# Designing a nanobody against ribonuclease VapC

The target was VapC, a ribonuclease from Gammaproteobacteria. The site was largely helical and mixed hydrophobic side chains with acidic and polar ones.

Target sequence: MKVAVDSSILVAALLPHEDGHQACVALLEQSSHVTAWPHVMSETFSSLTGGRHGWRAKPNQASQLIDDLLPQLSFTELTATDMSAALREAHLVGVRGGAIYDYLHLVAAKKAGAEAFYTLNSRHFAAVARAGDPHILSPESSL

Starting nanobody: DVQLQASGGGSVQAGGSLRLSCVASQNILSMFSLGWYRQVPGSQRERVALIWVSTVNYAGSVEGRFTISRDNAKNSIYLQMNNLKPEDSAVYYCRAIGGGLYWGQGTQVTVSS

Backbone model:
């Protein structure tokens, strides 16, 4: 079963004190195929170095944490052609501003043929999801 | 506040073996990423072996020759290095992640032909 994840899964898996830490670690260990859009790495870096989680990583620490996750993941790229096509259709779900990134995560997940998209921010992704997109799930709700 | 102490380096002839040890000052059960890195002067530090939670990964250059392990009861991380080659000569560092990122002091490994 191929699943896709956003950066909230990665951040929680890397920070033992975060709500959902154990569920996110279990998701990454137990799933046979975990994919992500590479932008997830930039989002994870931003979150780790920004200090919102009660711990602020130095840039070198954040990059090493992200590097540790790479063996657990495959990546689904969006080409310039993929991006252009996705942007032309974004109006159909009312995507504006920063919501474009959540939308593009789902575009990449659909391109990968993922059956589910796991996130700790399910309402954000539900707001930009289309018919035929992967099922949006929380790791704890999948139990 | 976690201290890592690496040991077990030394000189060995090609084809030989060494076992590196790294002892943590606190319980390593909470540490979800444990690794060994090495550095040759003038180069970047490179990852040799990694335990992420329960998954183990190796650099291609050490595949089948090196084994990383952990002993939670002894708060220790090990690197068993077999069939050593001159290109394995480096300073080896252990690293742990859990609540913070911690590096050990290096231990020199020298492999002579």
């Amino acid at each position: 079963m191929k699943v896709a994840v956003d950066s909230s899964i990665l951040v929680a898996a890397l920070l033992p004190h975060e709500d959902g830490h154990q569920a996110c670690v279990a998701l990454l260990e137990q799933s046979s195929h975990v994919t992500a859009w590479p932008h997830v790495m930039s989002e994870t870096f931003s979150s780790l170095t920004g200090g919102r989680h009660g711990w602020r990583a130095k840039p070198n620490q954040a990059s090493q944490l992200i590097d540790d996750l790479l063996p657990q993941l495959s990546f689904t790229e969006l080409t310039a052609t993929d991006m252009s096509a996705a942007l032309r259709e974004a109006h159909l779900v009312g995507v504006r501003g920063g919501a474009i990134y959540d939308y593009l995560h789902l575009v990449a997940a659909k391109k990968a043929g993922a059956e589910a998209f796991y996130t700790l921010n399910s309402r954000h992704f539900a707001a930009v999801a289309r018919a035929g997109d992967p099922h949006i799930l929380s790791p704890e709700s999948s139990l | 506040d976690v201290q890592l102490q690496a040991s077990g380096g030394g000189s060995v002839q090609a084809g030989g073996s060494l076992r590196l040890s790294c002892v943590a000052s606190q319980n390593i059960l909470s540490m979800f990423s444990l690794g060994w890195y090495r550095q040759v002067p003038g180069s970047q530090r490179e990852r040799v072996a990694l335990i992420w939670v329960s998954t183990v990964n190796y650099a291609g250059s050490v595949e089948g020759r090196f084994t990383i392990s952990r002993d939670n009861a002894k708060n220790s991380i090990y690197l068993q290095m077999n069939n050593l080659k001159p290109e394995d000569s480096a300073v080896y560092y252990c690293r742990a992640i859990g609540g913070g990122l911690y590096w050990g002091q290096g231990t020199q490994v020298t492999v002579s032909s």

The structures and their effects on binding were computed, and none was tested experimentally. Residues are numbered sequentially along each chain, without an antibody numbering scheme. Each step mutated the template, meaning the best design up to that point.

## Step 1: F32->L

The nanobody's F32, in CDR1, lay against the target's L14, P16 and L65. Replacing it with leucine was predicted to strengthen binding, and the variant became the template. L32 retained only L14, so the gain did not come from broader contact. Perhaps a smaller, flexible hydrophobic group fitted more comfortably.

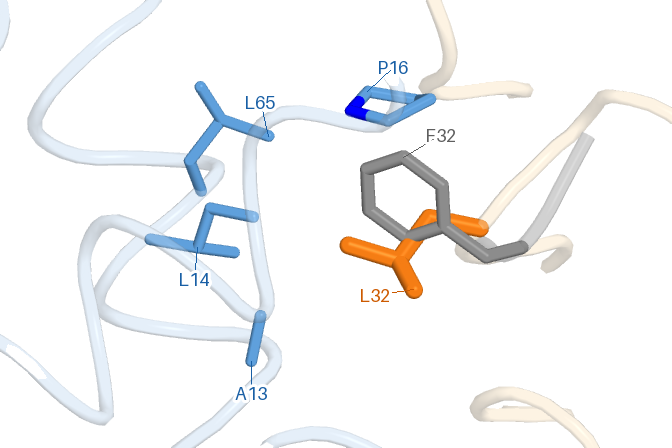
F32->L near target A13, L14, P16 and L65, with the old side chain gray, the new one orange and target residues blue. Here and below, any dashes link polar atoms that lie close in one sampled model; the description keeps to bonds found in a majority of the models.

## Step 2: S54->K/T55->Q/I97->V

In CDR2, S54 hydrogen-bonded to target E29 and T55 touched target Q72, while I97 in CDR3 met target Q64 and L65. The combination was expected to help and was carried forward. K54 rested against E29 without the hydrogen bonds, Q55 stayed on Q72, and V97 kept only L65. A positive charge near E29 may have contributed, but no mutation was isolated.

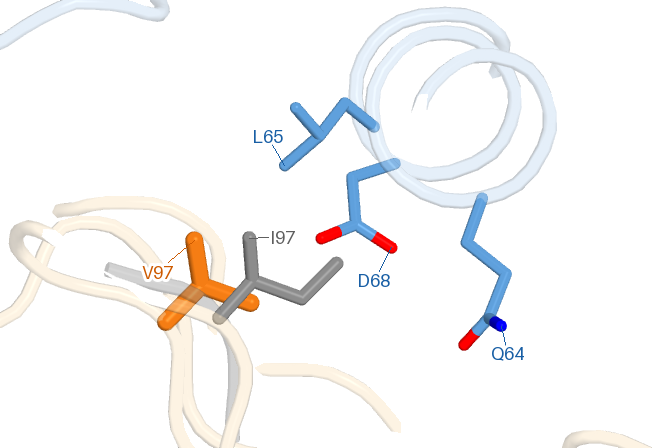
I97->V beside target Q64, L65 and D68.

## Step 3: S33->G/Q55->R

S33 in CDR1 hydrogen-bonded to target D68, and Q55 leaned on target Q72. This variant came out far behind in the prediction and was dropped. G33 had no steady contact, and R55 only grazed target S32 and Q72. The pose shifted, pulling the nanobody's L32, L50 and W52 off target L14, D68 and L28, respectively. Losing the serine hydroxyl may have removed an anchor, although the arginine could also have mattered.

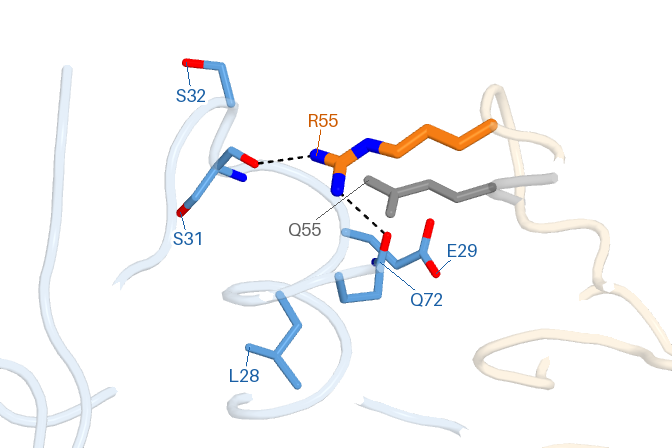
Q55->R among target L28, E29, S31, S32 and Q72.

## Step 4: V53->L

V53 in CDR2 sat against target V25 and E29. Leucine was computed to be strongly unfavorable, so valine stayed. L53 touched the same residues, leaving the contacts no help in explaining the loss. Possibly there was little room for a larger side chain against this helix.

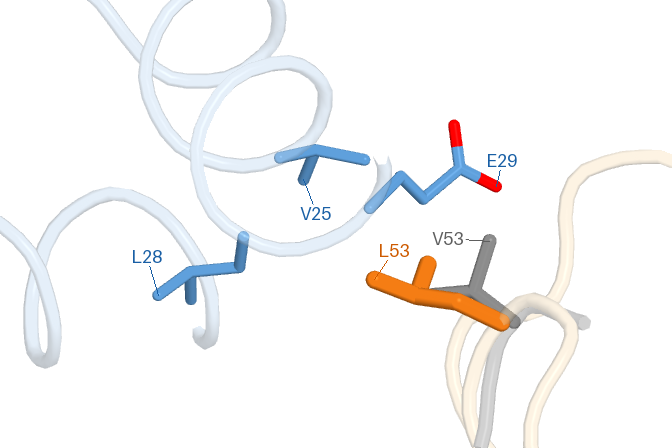
V53->L facing target V25, L28 and E29.

## Step 5: Q55->R/G100->E

Q55 contacted target Q72, whereas G100 in CDR3 had no steady partner. The double mutant was expected to be a stronger binder and became the template.

R55 now hydrogen-bonded to the target backbone at E29 and S31, plausibly because arginine donates well to exposed carbonyls at the end of a helix. E100 lay against the target's W55 and hydrogen-bonded to it. The nanobody's N57 also gained a bond to Q72, while V97 lost L65. Arginine was thus acceptable here, which pointed suspicion for step 3 toward S33->G.

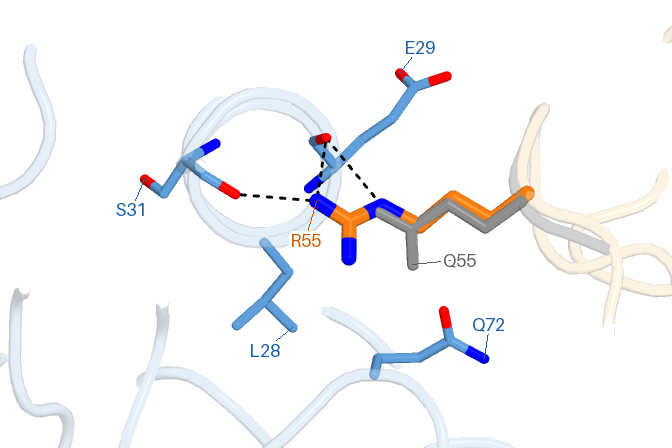
Q55->R with target L28, E29, S31 and Q72.

## Step 6: S33->T/V53->I

S33 supplied a hydrogen bond to target D68, and V53 met target V25 and E29. Together the mutations were predicted to weaken binding greatly, and neither was kept. Both new residues preserved those contacts, but the nanobody's R47 lost a salt bridge to D68 and its L101 left target L65. Each mutation added a carbon, so crowding, as suspected in step 4, was a possible cause.

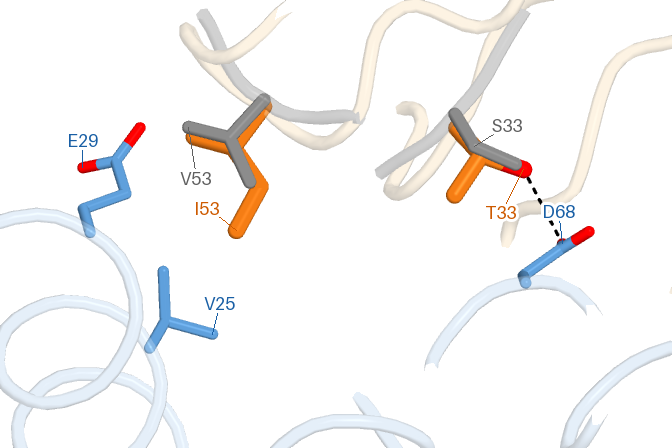
V53->I and S33->T near target V25, E29 and D68.

## Step 7: L101->V

L101 in CDR3 spanned target Q61, Q64 and L65. Shortening it was expected to hurt, and the template stood. V101 reached only L65. The nanobody gained hydrogen bonds from R95 to the Q64 backbone and from E100 to Q61, but these apparently did not replace leucine's coverage of the helix.

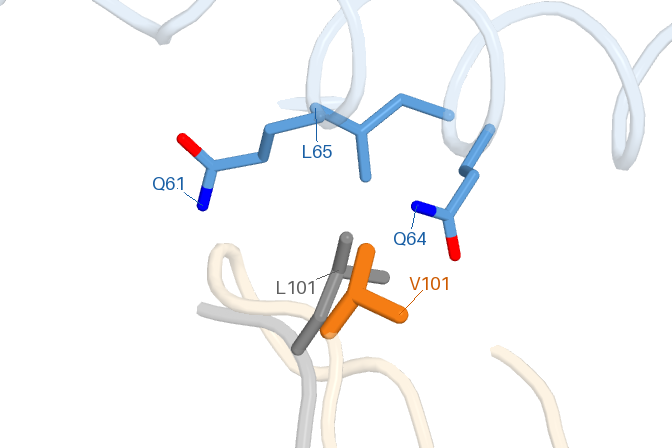
L101->V against target Q61, Q64 and L65.

## Step 8: K54->Y

In the template, K54 lay along target E29 and made a backbone hydrogen bond to it. The tyrosine variant was expected to be a much weaker binder and was discarded. Its placement on the target was too uncertain to read contacts from. A rigid, uncharged ring may have been a poor neighbor for the glutamate.

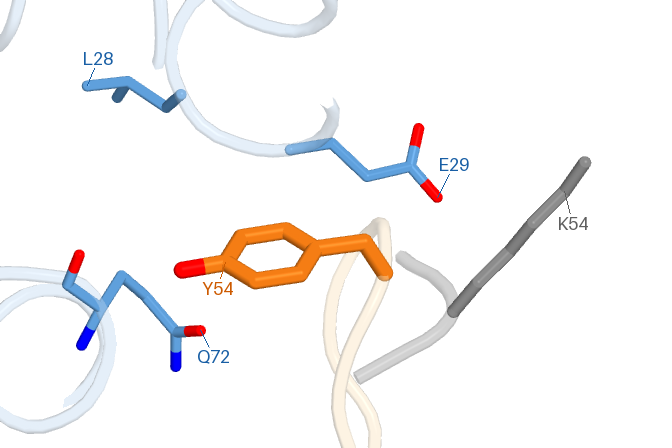
K54->Y laid onto the template's pose, near target L28, E29 and Q72.

## Step 9: L32->M/R95->Y

L32 touched target L14 and V25, and R95 in CDR3 formed a salt bridge with target D68. The pair came out behind in the prediction and was set aside. M32 kept only L14. Y95 contacted target Q64 and hydrogen-bonded to D68, but a neutral hydroxyl could not reproduce the charge pairing. Either change could have been responsible.

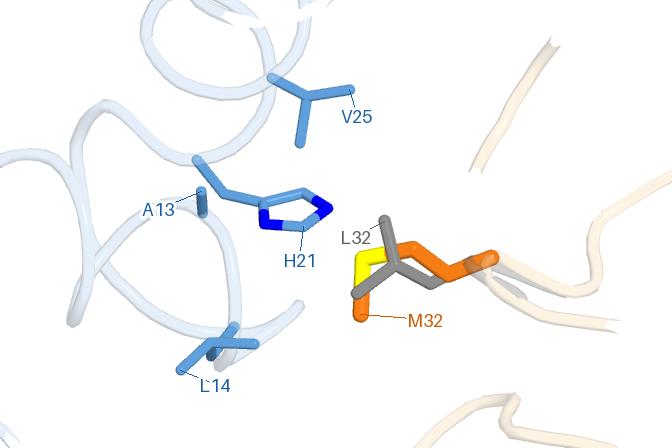
L32->M beside target A13, L14, H21 and V25.

## Step 10: K54->R

K54 again started against target E29, held by a backbone hydrogen bond. Arginine left predicted binding about the same, so lysine remained. R54 kept those contacts and added a salt bridge to E29, while the nanobody's L101 lost target L65. That loss may have offset the gain, or water may have competed with the new ion pair.

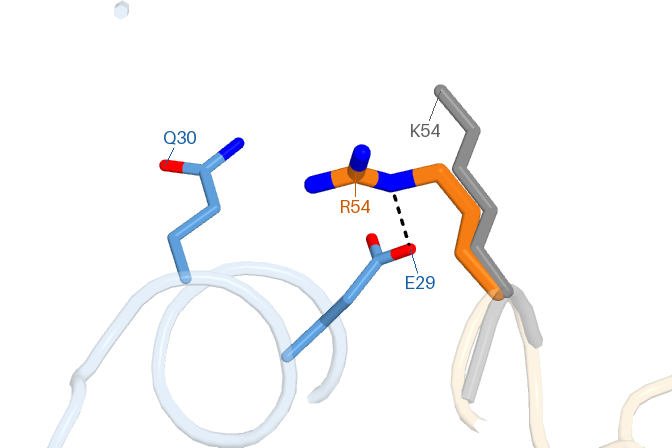
K54->R next to target E29 and Q30.

## Step 11: V97->S/G98->H

In CDR3, V97 only brushed target L65 and D68, and G98 scarcely reached target P16. The mutations were computed to be favorable and entered the template. S97 remained marginal, but H98 settled against P16, while the nanobody's W52 lost contact with D68. Rings often stack well on proline, and serine may have suited a little-buried position, though their contributions were not separated.

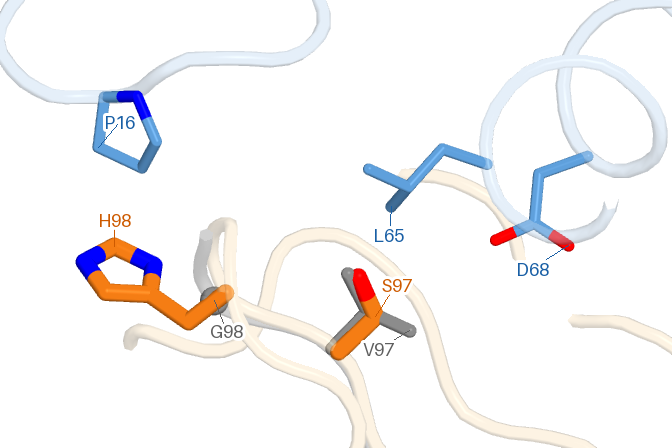
V97->S and G98->H near target P16, L65 and D68.

## Step 12: L32->F/W52->Y/G99->V

L32 contacted target L14 and H21, and W52 in CDR2 bridged target L28, L69 and Q72. G99 in CDR3 hardly touched the target. The set was expected to hurt badly and was rejected. F32 met only P16 and Y52 only L69, while V99 reached the target's W55. Thinner hydrophobic coverage was a likely cause, and step 1 had already favored leucine over phenylalanine.

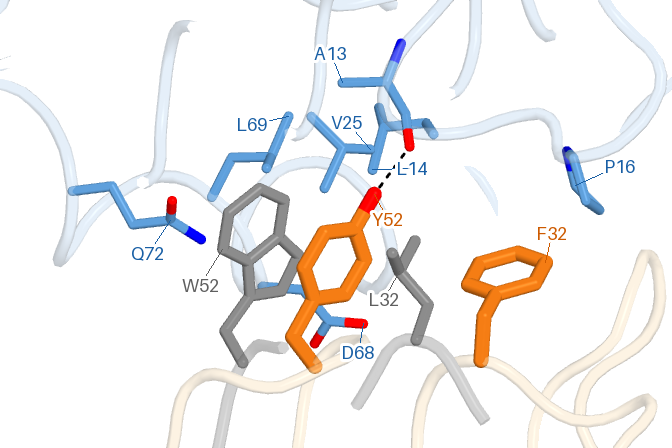
W52->Y and L32->F amid target L14, P16, L69 and Q72.

## Step 13: R55->H/N57->S

R55 hydrogen-bonded to the target backbone at L28, E29 and S31. N57, also in CDR2, touched target P71 and bonded to Q72. The variant came out roughly level in the prediction, leaving the template unchanged. Those bonds disappeared, with H55 resting on Q72 and S57 on P71. Compensation may have come from the nanobody's W52 reaching target A13 and D68, and its E100 bonding to Q61.

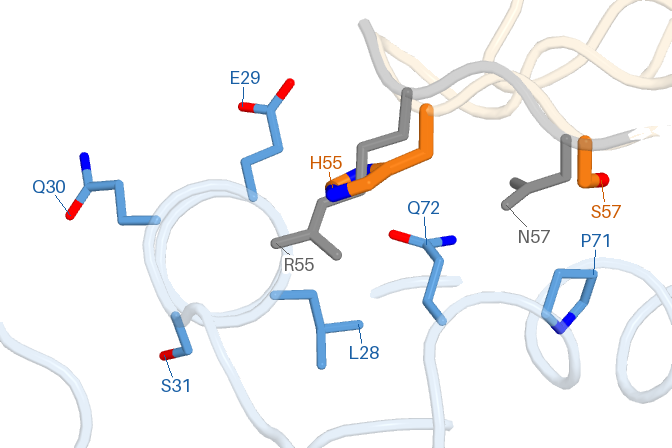
R55->H and N57->S near target L28, E29, S31, P71 and Q72.

## Step 14: R95->L/H98->W/G99->Y

R95 paired with target D68, H98 lay on target P16, and G99 made only glancing contact. This combination was predicted to weaken binding sharply and was not retained. W98 stayed on P16, and Y99 spread over target L15, P16, H17 and W55, but L95 barely reached D68. The lost salt bridge may have outweighed the added surface, or the bulky rings may have strained CDR3.

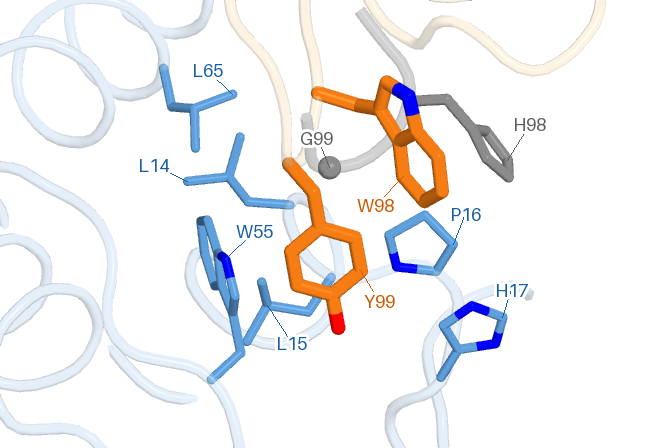
G99->Y and H98->W beside target L15, P16, H17 and W55.

## Step 15: L32->H/W52->F/K54->G

L32 met target L14 and H21, W52 covered target L28, L69 and Q72, and K54 held target E29. The triple mutant was expected to be a weaker binder, so the template stayed. H32 hydrogen-bonded to the L14 backbone, and F52 gained L14 and D68 but lost L28. G54 nearly left E29, and the nanobody's V53 and R55 no longer rested on it. A looser hold on that helix may explain the decline.

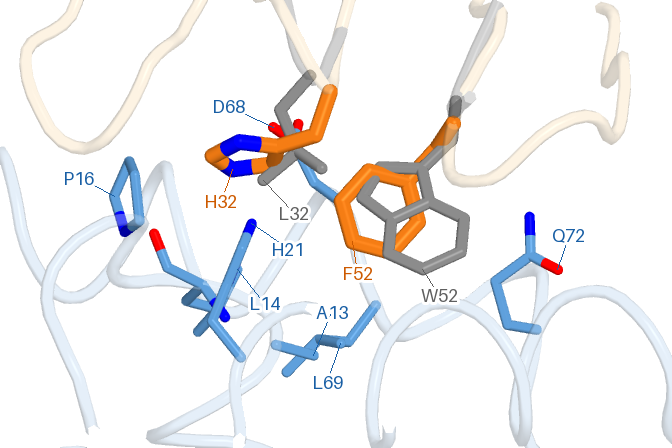
W52->F and L32->H among target L14, P16, D68, L69 and Q72.

## Step 16: S33->H/W52->V

S33 bonded to target D68, and W52 filled the space between target L28, L69 and Q72. The changes were computed to be highly unfavorable and were dropped. No reliable arrangement of the complex emerged. Histidine may have crowded D68, and valine was probably too small to replace the indole.

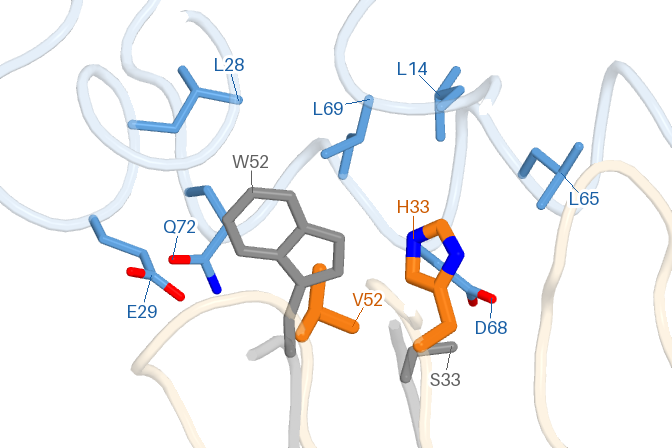
W52->V and S33->H near target L28, D68, L69 and Q72.

## The final design

The best design came from step 11 and carried F32->L/S54->K/T55->R/I97->S/G98->H/G100->E. It came out far ahead of the start in the prediction, with a confidently modeled interface.

Final nanobody: DVQLQASGGGSVQAGGSLRLSCVASQNILSMLSLGWYRQVPGSQRERVALIWVKRVNYAGSVEGRFTISRDNAKNSIYLQMNNLKPEDSAVYYCRASHGELYWGQGTQVTVSS

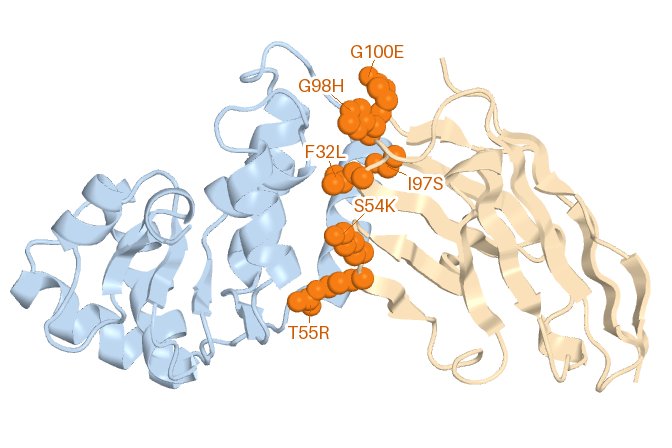
The final complex, with the target pale blue, the nanobody pale orange and the side chains that differ from the start as orange spheres.

## What the predictions favored on this target

The predictions favored a hydrophobic center: nanobody W52 across target L28, L69 and Q72, a compact V53 against V25, and leucines at 32 and 101 against L14 and L65, respectively. Target D68 was best served by a small hydroxyl at nanobody position 33 and arginine at 95. Every variant that changed S33, W52 or R95 fell behind, although always alongside other mutations.

Near target E29, lysine and arginine did about equally well at nanobody position 54. R55 reached the target backbone, but its bonds appeared replaceable. In CDR3, H98 against target P16 and E100 against the target's W55 each arrived in a favorable pair of mutations.

The clearest things to avoid, each tested alone, were phenylalanine at 32, leucine at 53, tyrosine at 54 and valine at 101. Extra contacts did not reliably improve predicted binding, and side-chain size and charge appeared to matter more.